User: The target is the DUF4314 domain-containing protein: MIDFTLVAKLKEQYPTGTRVQLIEMSDPYPVPPLTLGTIRLVDDIGQIHVRWDNGRTLPLNVVEDHFKTIK

The starting antibody Fv, numbered sequentially along each chain, is: VH: EVQLVQSGAEVKKPGESLKISCKGSGYDLTDAWIGWVRQMPGKGLEWMGIILLELSTTRYSPSFQGQVTISADKSISTAYLQWSSLKASDTAMYYCARVVSLDDHNTVFGYWGQGTLVTVSS VL: QSVLTQPPSVSGAPGQRVTISCTGSSSNIGAGNYVHWYQQLPGTAPKLLIYGNNNRPSGVPDRFSGSKSGTSASLAITGLQSEDEADYYCQSYLNRRLRFVFGGGTKLTVL

Predicted structure:
């Protein structure tokens, strides 16, 4: 019926606490490029919720946004 | 199996407050978005808003922003829809639904509650 | 502004083919947004029927099909049966905005 396999893979790839850096976000009010953040969770529709170091909380979408994990 | 169970039908008068519920069972809703959809008598479906249970992050349809409050209690896997002062025009069937993503682009209402009929009359 | 327009009603005889249109604009369907369809049988909650323009969830018969072209989408039902008598809704989704837009709905009558 409903297949959550892709979301499950994203949750495995991006666990809570993962550090990320934004490369590019497609949004009218984007988080600035190069901003660092920490993953809070991946939700059941595949959005990656981030606490950005600048205080923003706009989530990442792996289809539209470009980012990388960092140590 | 996914089940969303809504609270029972309500008969209210204009000006009264109301809070209706949508409880998930048979699975973990921690990371789930739950949406609310209104259907006025004889009318179509209208999306009202959604909430992410874990963070209580909400997004409202522009038509409903400021008109209702969507909230959640993640400890009991429950989402709520609330009015501070009901109007006769709030008479409708209210559905909750679990938002799911099928493939990269297909975000849909995948699982629906049974509906809560709210009747507001003098 | 995201408005999806459906005919208020369509009808067909058993065994016939009917189509239900969903007309959007350059800002939704024409911008590449996918279209999803829901069936609402009398007295029941809606149920997902078609997703991603033309995909059937498990349990939906292949006589239901969807298509999209330009700024419009279409639901086709072949081999029409009396149990297909229902309301049908198209829906689109605006990514990242988490906005959902339903069409006005189409009542299908089986004569």
């Amino acid at each position: 019926m409903i297949d959550f396999t892709l979301v499950a893979k994203l949750k495995e790839q991006y666990p809570t606490g993962t550090r990320v850096q934004l490369i590019e976000m497609s949004d009218p009010y984007p988080v600035p490029p190069l901003t660092l953040g920490t993953i809070r969770l991946v939700d059941d529709i595949g959005q990656i919720h981030v606490r950005w170091d600048n205080g923003r909380t706009l989530p990442l979408n792996v289809v539209e946004d470009h980012f990388k994990t960092i140590k | 199996e996914v089940q969303l169970v809504q609270s029972g039908a309500e008969v209210k008068k204009p000006g009264e407050s109301l809070k209706i519920s949508c409880k998930g069972s048979g699975y973990d809703l921690t990371d789930a978005w739950i949406g609310w959809v209104r259907q006025m008598p004889g009318k179509g479906l209208e999306w009202m808003g959604i909430i992410l249970l874990e963070l209580s992050t909400t997004r409202y349809s522009p038509s409903f922003q400021g008109q209702v409050t969507i909230s959640a209690d993640k400890s009991i896997s429950t989402a709520y829809l609330q009015w501070s002062s009901l109007k006769a025009s709030d008479t409708a069937m209210y559905y909750c639904a679990r938002v799911v993503s099928l493939d990269d682009h297909n975000t849909v209402f995948g699982y629906w509650g049974q509906g809560t009929l709210v009747t507001v009359s003098s | 502004q995201s408005v999806l327009t459906q005919p208020p009603s369509v009808s067909g005889a058993p065994g016939q083919r009917v189509t239900i249109s969903c007309t959007g604009s350059s800002s939704n369907i024409g911008a590449g947004n996918y279209v999803h369809w829901y069936q609402q049988l009398p007295g029941t909650a809606p149920k997902l029927l078609i997703y991603g323009n033309n995909n059937r969830p498990s349990g939906v018969p292949d006589r239901f099909s969807g298509s999209k072209s330009g700024t419009s989408a279409s639901l086709a039902i072949t081999g029409l049966q009396s149990e297909d008598e229902a309301d049908y809704y198209c829906q689109s989704y605006l990514n990242r905005r988490l906005r959902f837009v339903f069409g006005g709905g189409t009542k299908l009558t089986v004569l």

Model: All structures and binding outcomes here are predictions from modeled complexes, not measurements.

User: What does swapping heavy-chain Val100 to Trp do?

Model: The starting design has no reliable placement on the target, so this CDR-H3 valine's contacts are unknown. The swap is predicted to be harmful. The variant cannot be placed either, leaving the cause open.

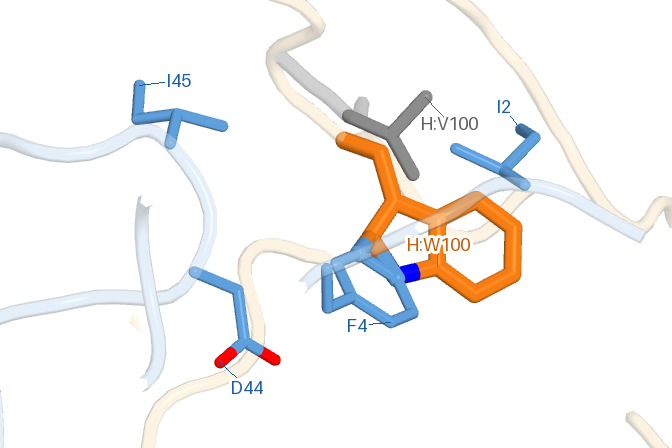
Heavy-chain Val100 to Trp, with the old side chain gray, the new one orange, and target Ile2, Phe4, Asp44 and Ile45 blue. Throughout, dashed lines are the polar contacts of just the one model drawn; a bond that most other predictions lack is treated as absent in the text.

User: And heavy-chain His105 to Ile?

Model: This CDR-H3 histidine's contacts are likewise unknown. The swap is predicted to be neutral. Isoleucine finds no lasting partner on the target, which may be why.

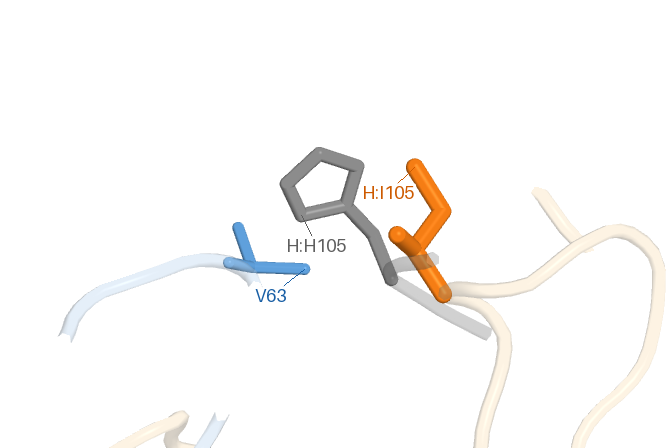
Heavy-chain His105 to Ile, with target Val63.

User: What about heavy-chain Val99 to Leu?

Model: This valine, also in CDR-H3, has no contacts that can be assigned. The swap is a predicted gain, and this variant becomes the working design. Leucine rests against target Ile45, suggesting that its extra carbon helps it reach a hydrophobic partner.

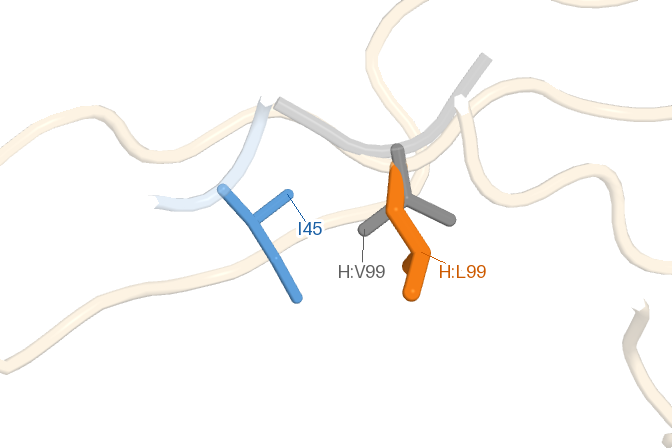
Heavy-chain Val99 to Leu, with target Ile45.

User: How does heavy-chain Arg98 to Phe fare?

Model: The arginine, at the base of CDR-H3, forms a salt bridge with target Asp44. Predicted binding is weaker than for the working design. Phenylalanine meets target Phe4, and light-chain Arg97 picks up target Leu58, but these contacts apparently cannot replace the charge pair.

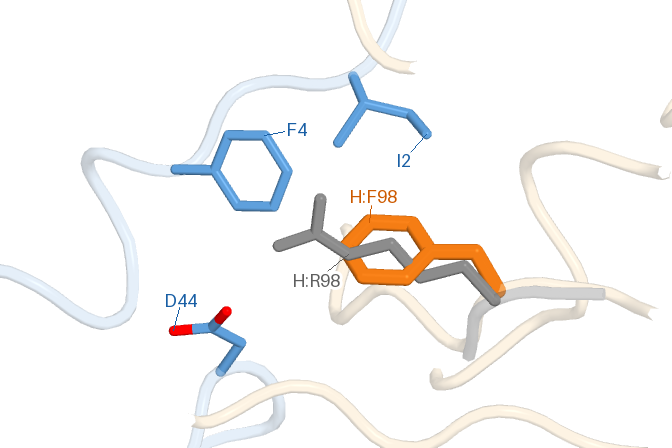
Heavy-chain Arg98 to Phe, with target Ile2, Phe4 and Asp44.

User: What happens with light-chain Arg96 to His?

Model: This CDR-L3 arginine forms salt bridges with target Asp27, Glu64 and Asp65, hydrogen-bonds to the backbone of target Ser26 and Pro59, and lies against target Asp27 and Leu58. The swap is predicted to be harmless, though it is not kept. Histidine holds no consistent contact, so the contacts do not explain the result.

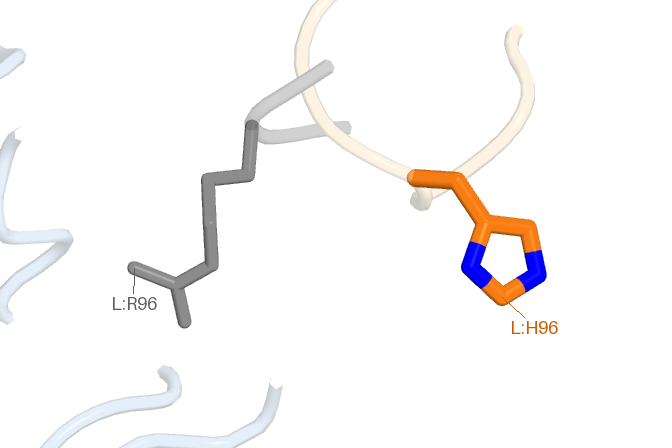
Light-chain Arg96 to His, with the old binder laid onto the new pose.

User: And light-chain Leu98 to Met?

Model: The CDR-L3 leucine touches target Ile45. Predicted binding is about the same, and leucine stays. Methionine seems to fill the same hydrophobic role, while new contacts from light-chain Arg96 to target Pro59 and light-chain Arg97 to target Leu58 bring no evident benefit.

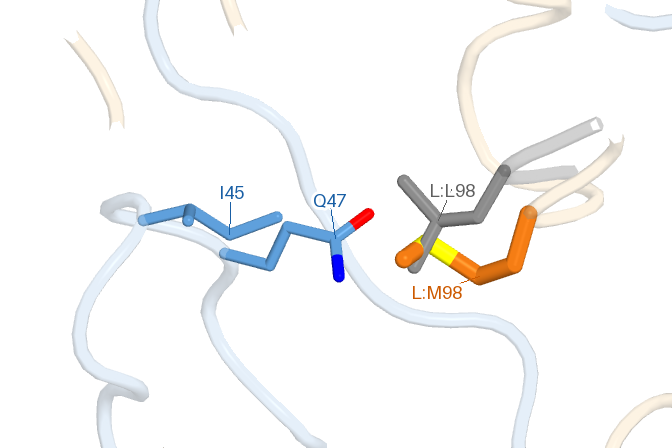
Light-chain Leu98 to Met, with target Ile45 and Gln47.

User: What does heavy-chain Leu55 to Tyr do?

Model: This CDR-H2 leucine nestles against target Arg40, Leu41 and His49. The variant is less likely to bind, by the model. It has no dependable placement, so a poor fit for the larger ring is only a guess.

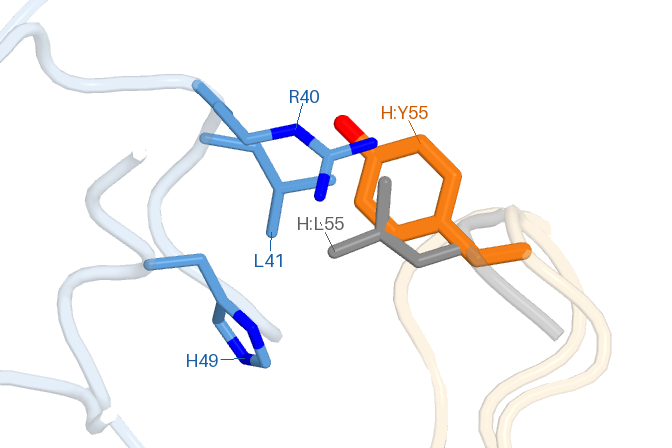
Heavy-chain Leu55 to Tyr, with target Arg40, Leu41 and His49.

User: How about heavy-chain Ser101 to Leu?

Model: The CDR-H3 serine touches target Ile45 and hydrogen-bonds to its backbone. The swap is predicted to be beneficial and joins the working design. Leucine contacts both target Val7 and Ile45, so added hydrophobic burial probably outweighs the lost bond. Light-chain Arg96 and Arg97 also gain contacts with target Pro59 and Leu58, respectively.

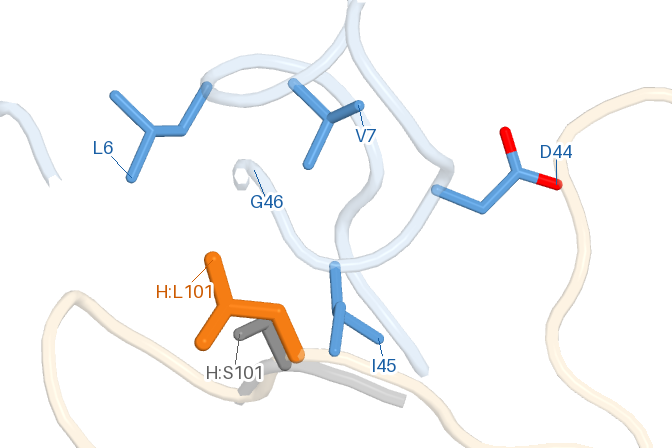
Heavy-chain Ser101 to Leu, with target Leu6, Val7, Asp44, Ile45 and Gly46.

User: What comes of heavy-chain Arg98 to Tyr?

Model: The arginine still pairs with target Asp44. This trial gives a large predicted loss. Tyrosine touches target Phe4 and hydrogen-bonds to target Asp44, while light-chain Arg96 loses target Met25. Together with the phenylalanine result, this suggests that the position needs its positive charge.

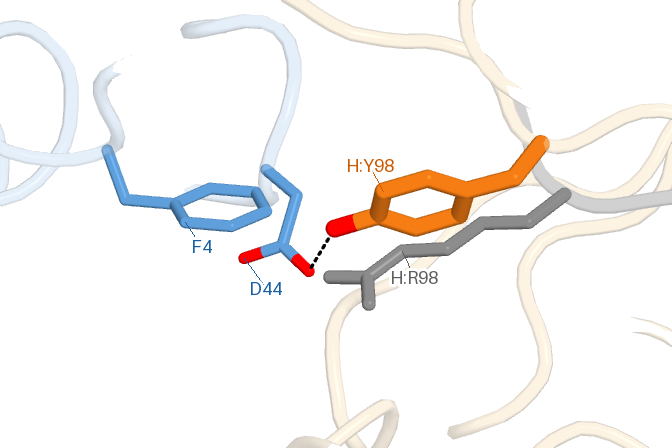
Heavy-chain Arg98 to Tyr, with target Phe4 and Asp44.

User: And heavy-chain Trp33 to Tyr?

Model: This CDR-H1 tryptophan lies against target Asp43 and Ile45, hydrogen-bonding to the aspartate. Predicted binding is much weaker. Tyrosine keeps those contacts and adds hydrogen bonds to target Gln47 and His49, so the contacts alone do not account for the loss. Tryptophan's broader ring may fill the site better.

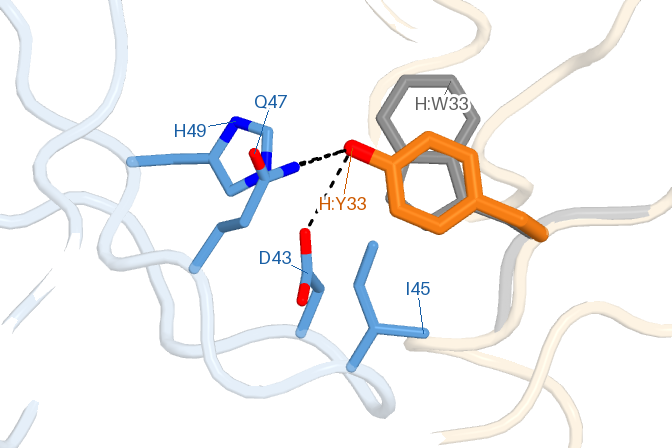
Heavy-chain Trp33 to Tyr, with target Asp43, Ile45, Gln47 and His49.

User: What about heavy-chain Asp104 to Gly?

Model: The CDR-H3 aspartate sits against target Val63. The swap is predicted to be helpful and is carried forward. The backbones of heavy-chain Gly104 and Leu101 now hydrogen-bond to target Asp3, and heavy-chain Leu102 reaches target Met1. Removing a negative charge near target Asp3 may help, as may a more flexible loop.

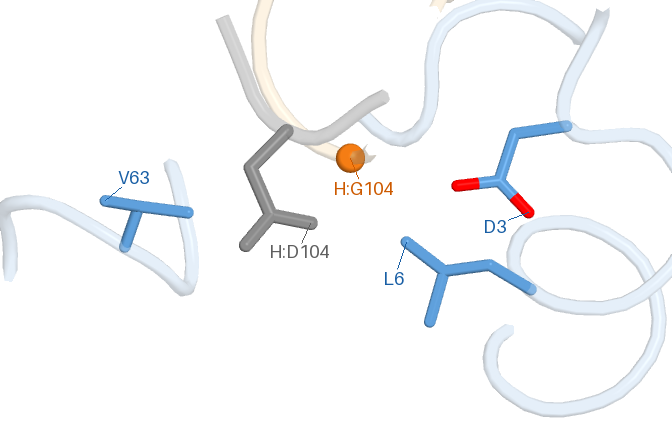
Heavy-chain Asp104 to Gly, with target Asp3, Leu6 and Val63.

User: What if heavy-chain Gly104 goes to Lys?

Model: The glycine's contact is its backbone bond to target Asp3. Predicted binding hardly changes, so glycine stays. Lysine touches target Val63, while the loop loses both bonds to target Asp3 and its contact with target Met1. The earlier gain therefore probably owes more to removing aspartate than to those contacts or to flexibility.

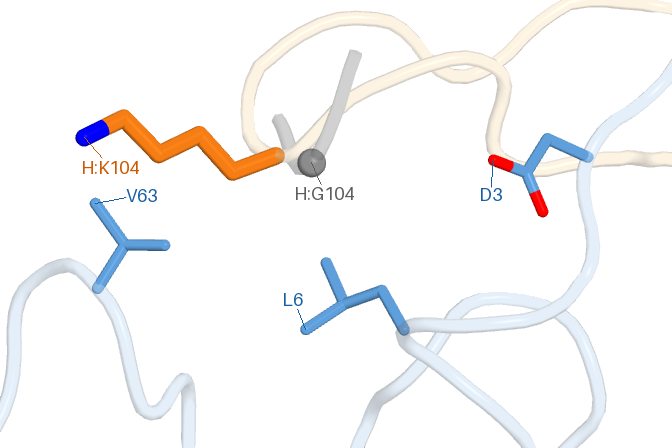
Heavy-chain Gly104 to Lys, with target Asp3, Leu6 and Val63.

User: How does heavy-chain Leu55 to Gln fare?

Model: The leucine still meets target Arg40, Leu41 and His49. The swap is predicted to be deleterious. Glutamine retains only target Leu41. Heavy-chain Leu52, heavy-chain Glu54 and light-chain Leu98 also lose target His49, Leu41 and Ile45, respectively. A polar side chain likely seats this loop less snugly.

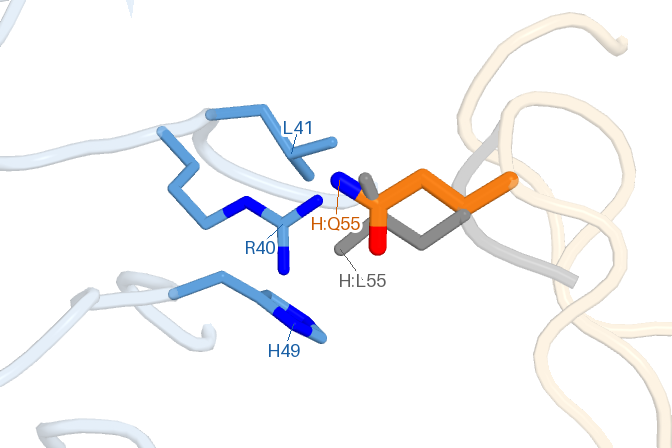
Heavy-chain Leu55 to Gln, with target Arg40, Leu41 and His49.

User: What does light-chain Arg96 to His do in the current working design?

Model: Here the arginine forms salt bridges with target Asp27 and Asp65, bonds to the backbone of target Ser26 and Pro59, and touches target Met25, Leu58 and Pro59. The result is a predicted loss. Histidine keeps only the bond to target Ser26 and touches target Glu64.

Light-chain Arg97 takes over target Asp65 and the Pro59 backbone while leaving the like-charged target Arg56, and light-chain Leu98 gains target Gln47. However, heavy-chain Leu101 loses its bond to target Asp3, and heavy-chain Leu102 loses target Met1. Arginine plausibly suits this acidic patch, but the earlier neutral trial suggests that its value depends on the rest of the design.

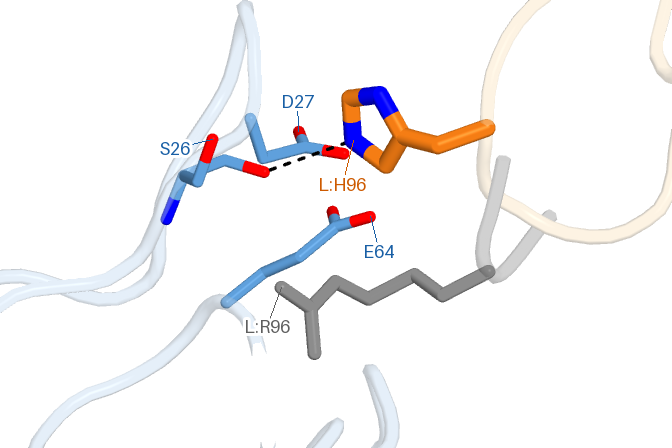
Light-chain Arg96 to His, with the old binder laid onto the new pose beside target Ser26, Asp27 and Glu64.

User: And heavy-chain Leu101 to Tyr?

Model: The leucine touches target Ile45 and shares a backbone hydrogen bond with target Asp3. By the model, the variant is far less likely to bind. Tyrosine contacts target Leu6, Val7 and Ile45, but the backbone bond disappears and heavy-chain Leu102 loses target Met1. The ring may displace the loop, with leucine fitting better than either small serine or bulky tyrosine.

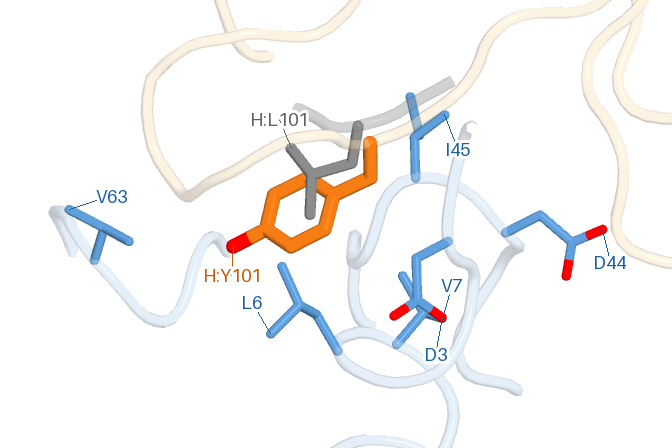
Heavy-chain Leu101 to Tyr, with target Asp3, Leu6, Val7 and Ile45.

User: What happens with heavy-chain Asp31 to Lys?

Model: This CDR-H1 aspartate forms a salt bridge with target Lys11, touches target Asp43, and shares a backbone bond with target Asp44, whose like charge is close by. The swap is predicted to be neutral and is not kept. Lysine retains only the backbone bond, and the backbone of heavy-chain Ala32 adds a bond to target Asp44. Lost attraction and relieved repulsion may cancel.

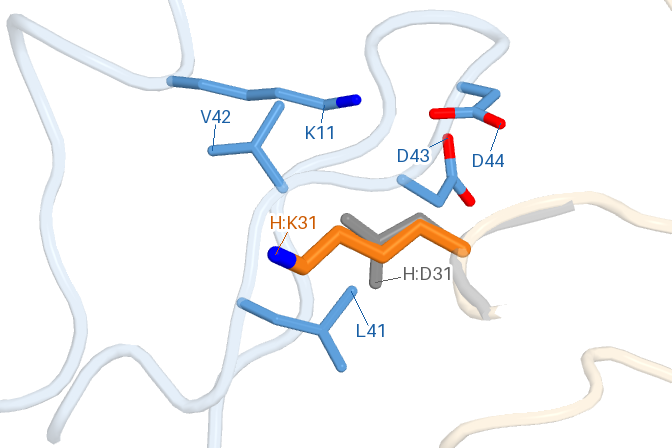
Heavy-chain Asp31 to Lys, with target Lys11, Asp43 and Asp44.

User: How about heavy-chain Thr107 to Ile?

Model: The CDR-H3 threonine leans on target Ile45. Predicted binding is essentially unchanged, so threonine remains. Isoleucine makes the same contact, suggesting that either branched side chain suffices.

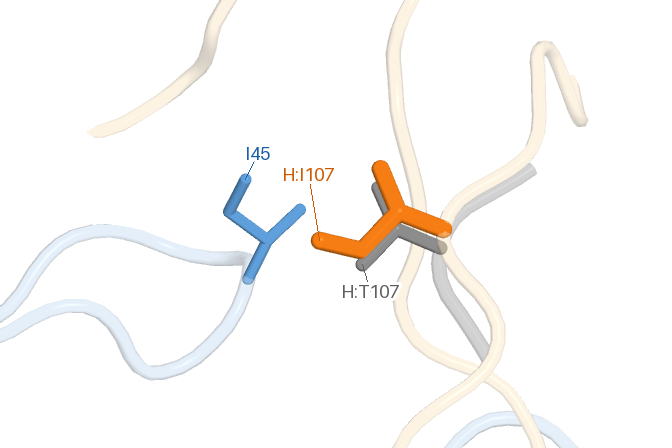
Heavy-chain Thr107 to Ile, with target Ile45.

User: Which design is best overall?

Model: It combines heavy-chain Val99 to Leu, Ser101 to Leu and Asp104 to Gly. Its predicted binding is far stronger than the starting design's, with moderate confidence in the modeled interface.

Its sequence is: VH: EVQLVQSGAEVKKPGESLKISCKGSGYDLTDAWIGWVRQMPGKGLEWMGIILLELSTTRYSPSFQGQVTISADKSISTAYLQWSSLKASDTAMYYCARLVLLDGHNTVFGYWGQGTLVTVSS VL: QSVLTQPPSVSGAPGQRVTISCTGSSSNIGAGNYVHWYQQLPGTAPKLLIYGNNNRPSGVPDRFSGSKSGTSASLAITGLQSEDEADYYCQSYLNRRLRFVFGGGTKLTVL

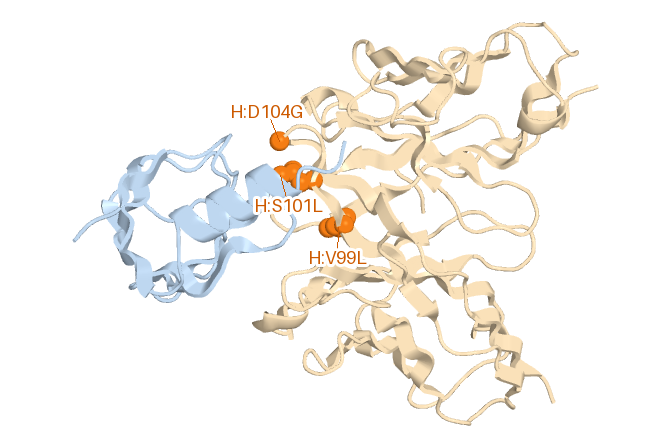
The whole final complex, with the target pale blue, the binder pale orange, and side chains that differ from the start as orange spheres.

User: What does this target want from a binder?

Model: The predictions favor hydrophobic cover over target Ile45, from tryptophan at heavy-chain 33 and leucines at heavy-chain 99 and 101, plus leucine at heavy-chain 55 against target Arg40, Leu41 and His49. They also favor arginine facing acidic residues: heavy-chain Arg98 at target Asp44 and, depending on context, light-chain Arg96 at target Asp27 and Asp65. Heavy-chain 104 does about equally well with glycine or lysine, while heavy-chain 31 and 107 and light-chain 98 tolerate the swaps tried.

In the heavy chain, the predictions disfavor aspartate at 104, glutamine at 55, tyrosine at 33, and the aromatic replacements tried at 55, 98, 100 and 101.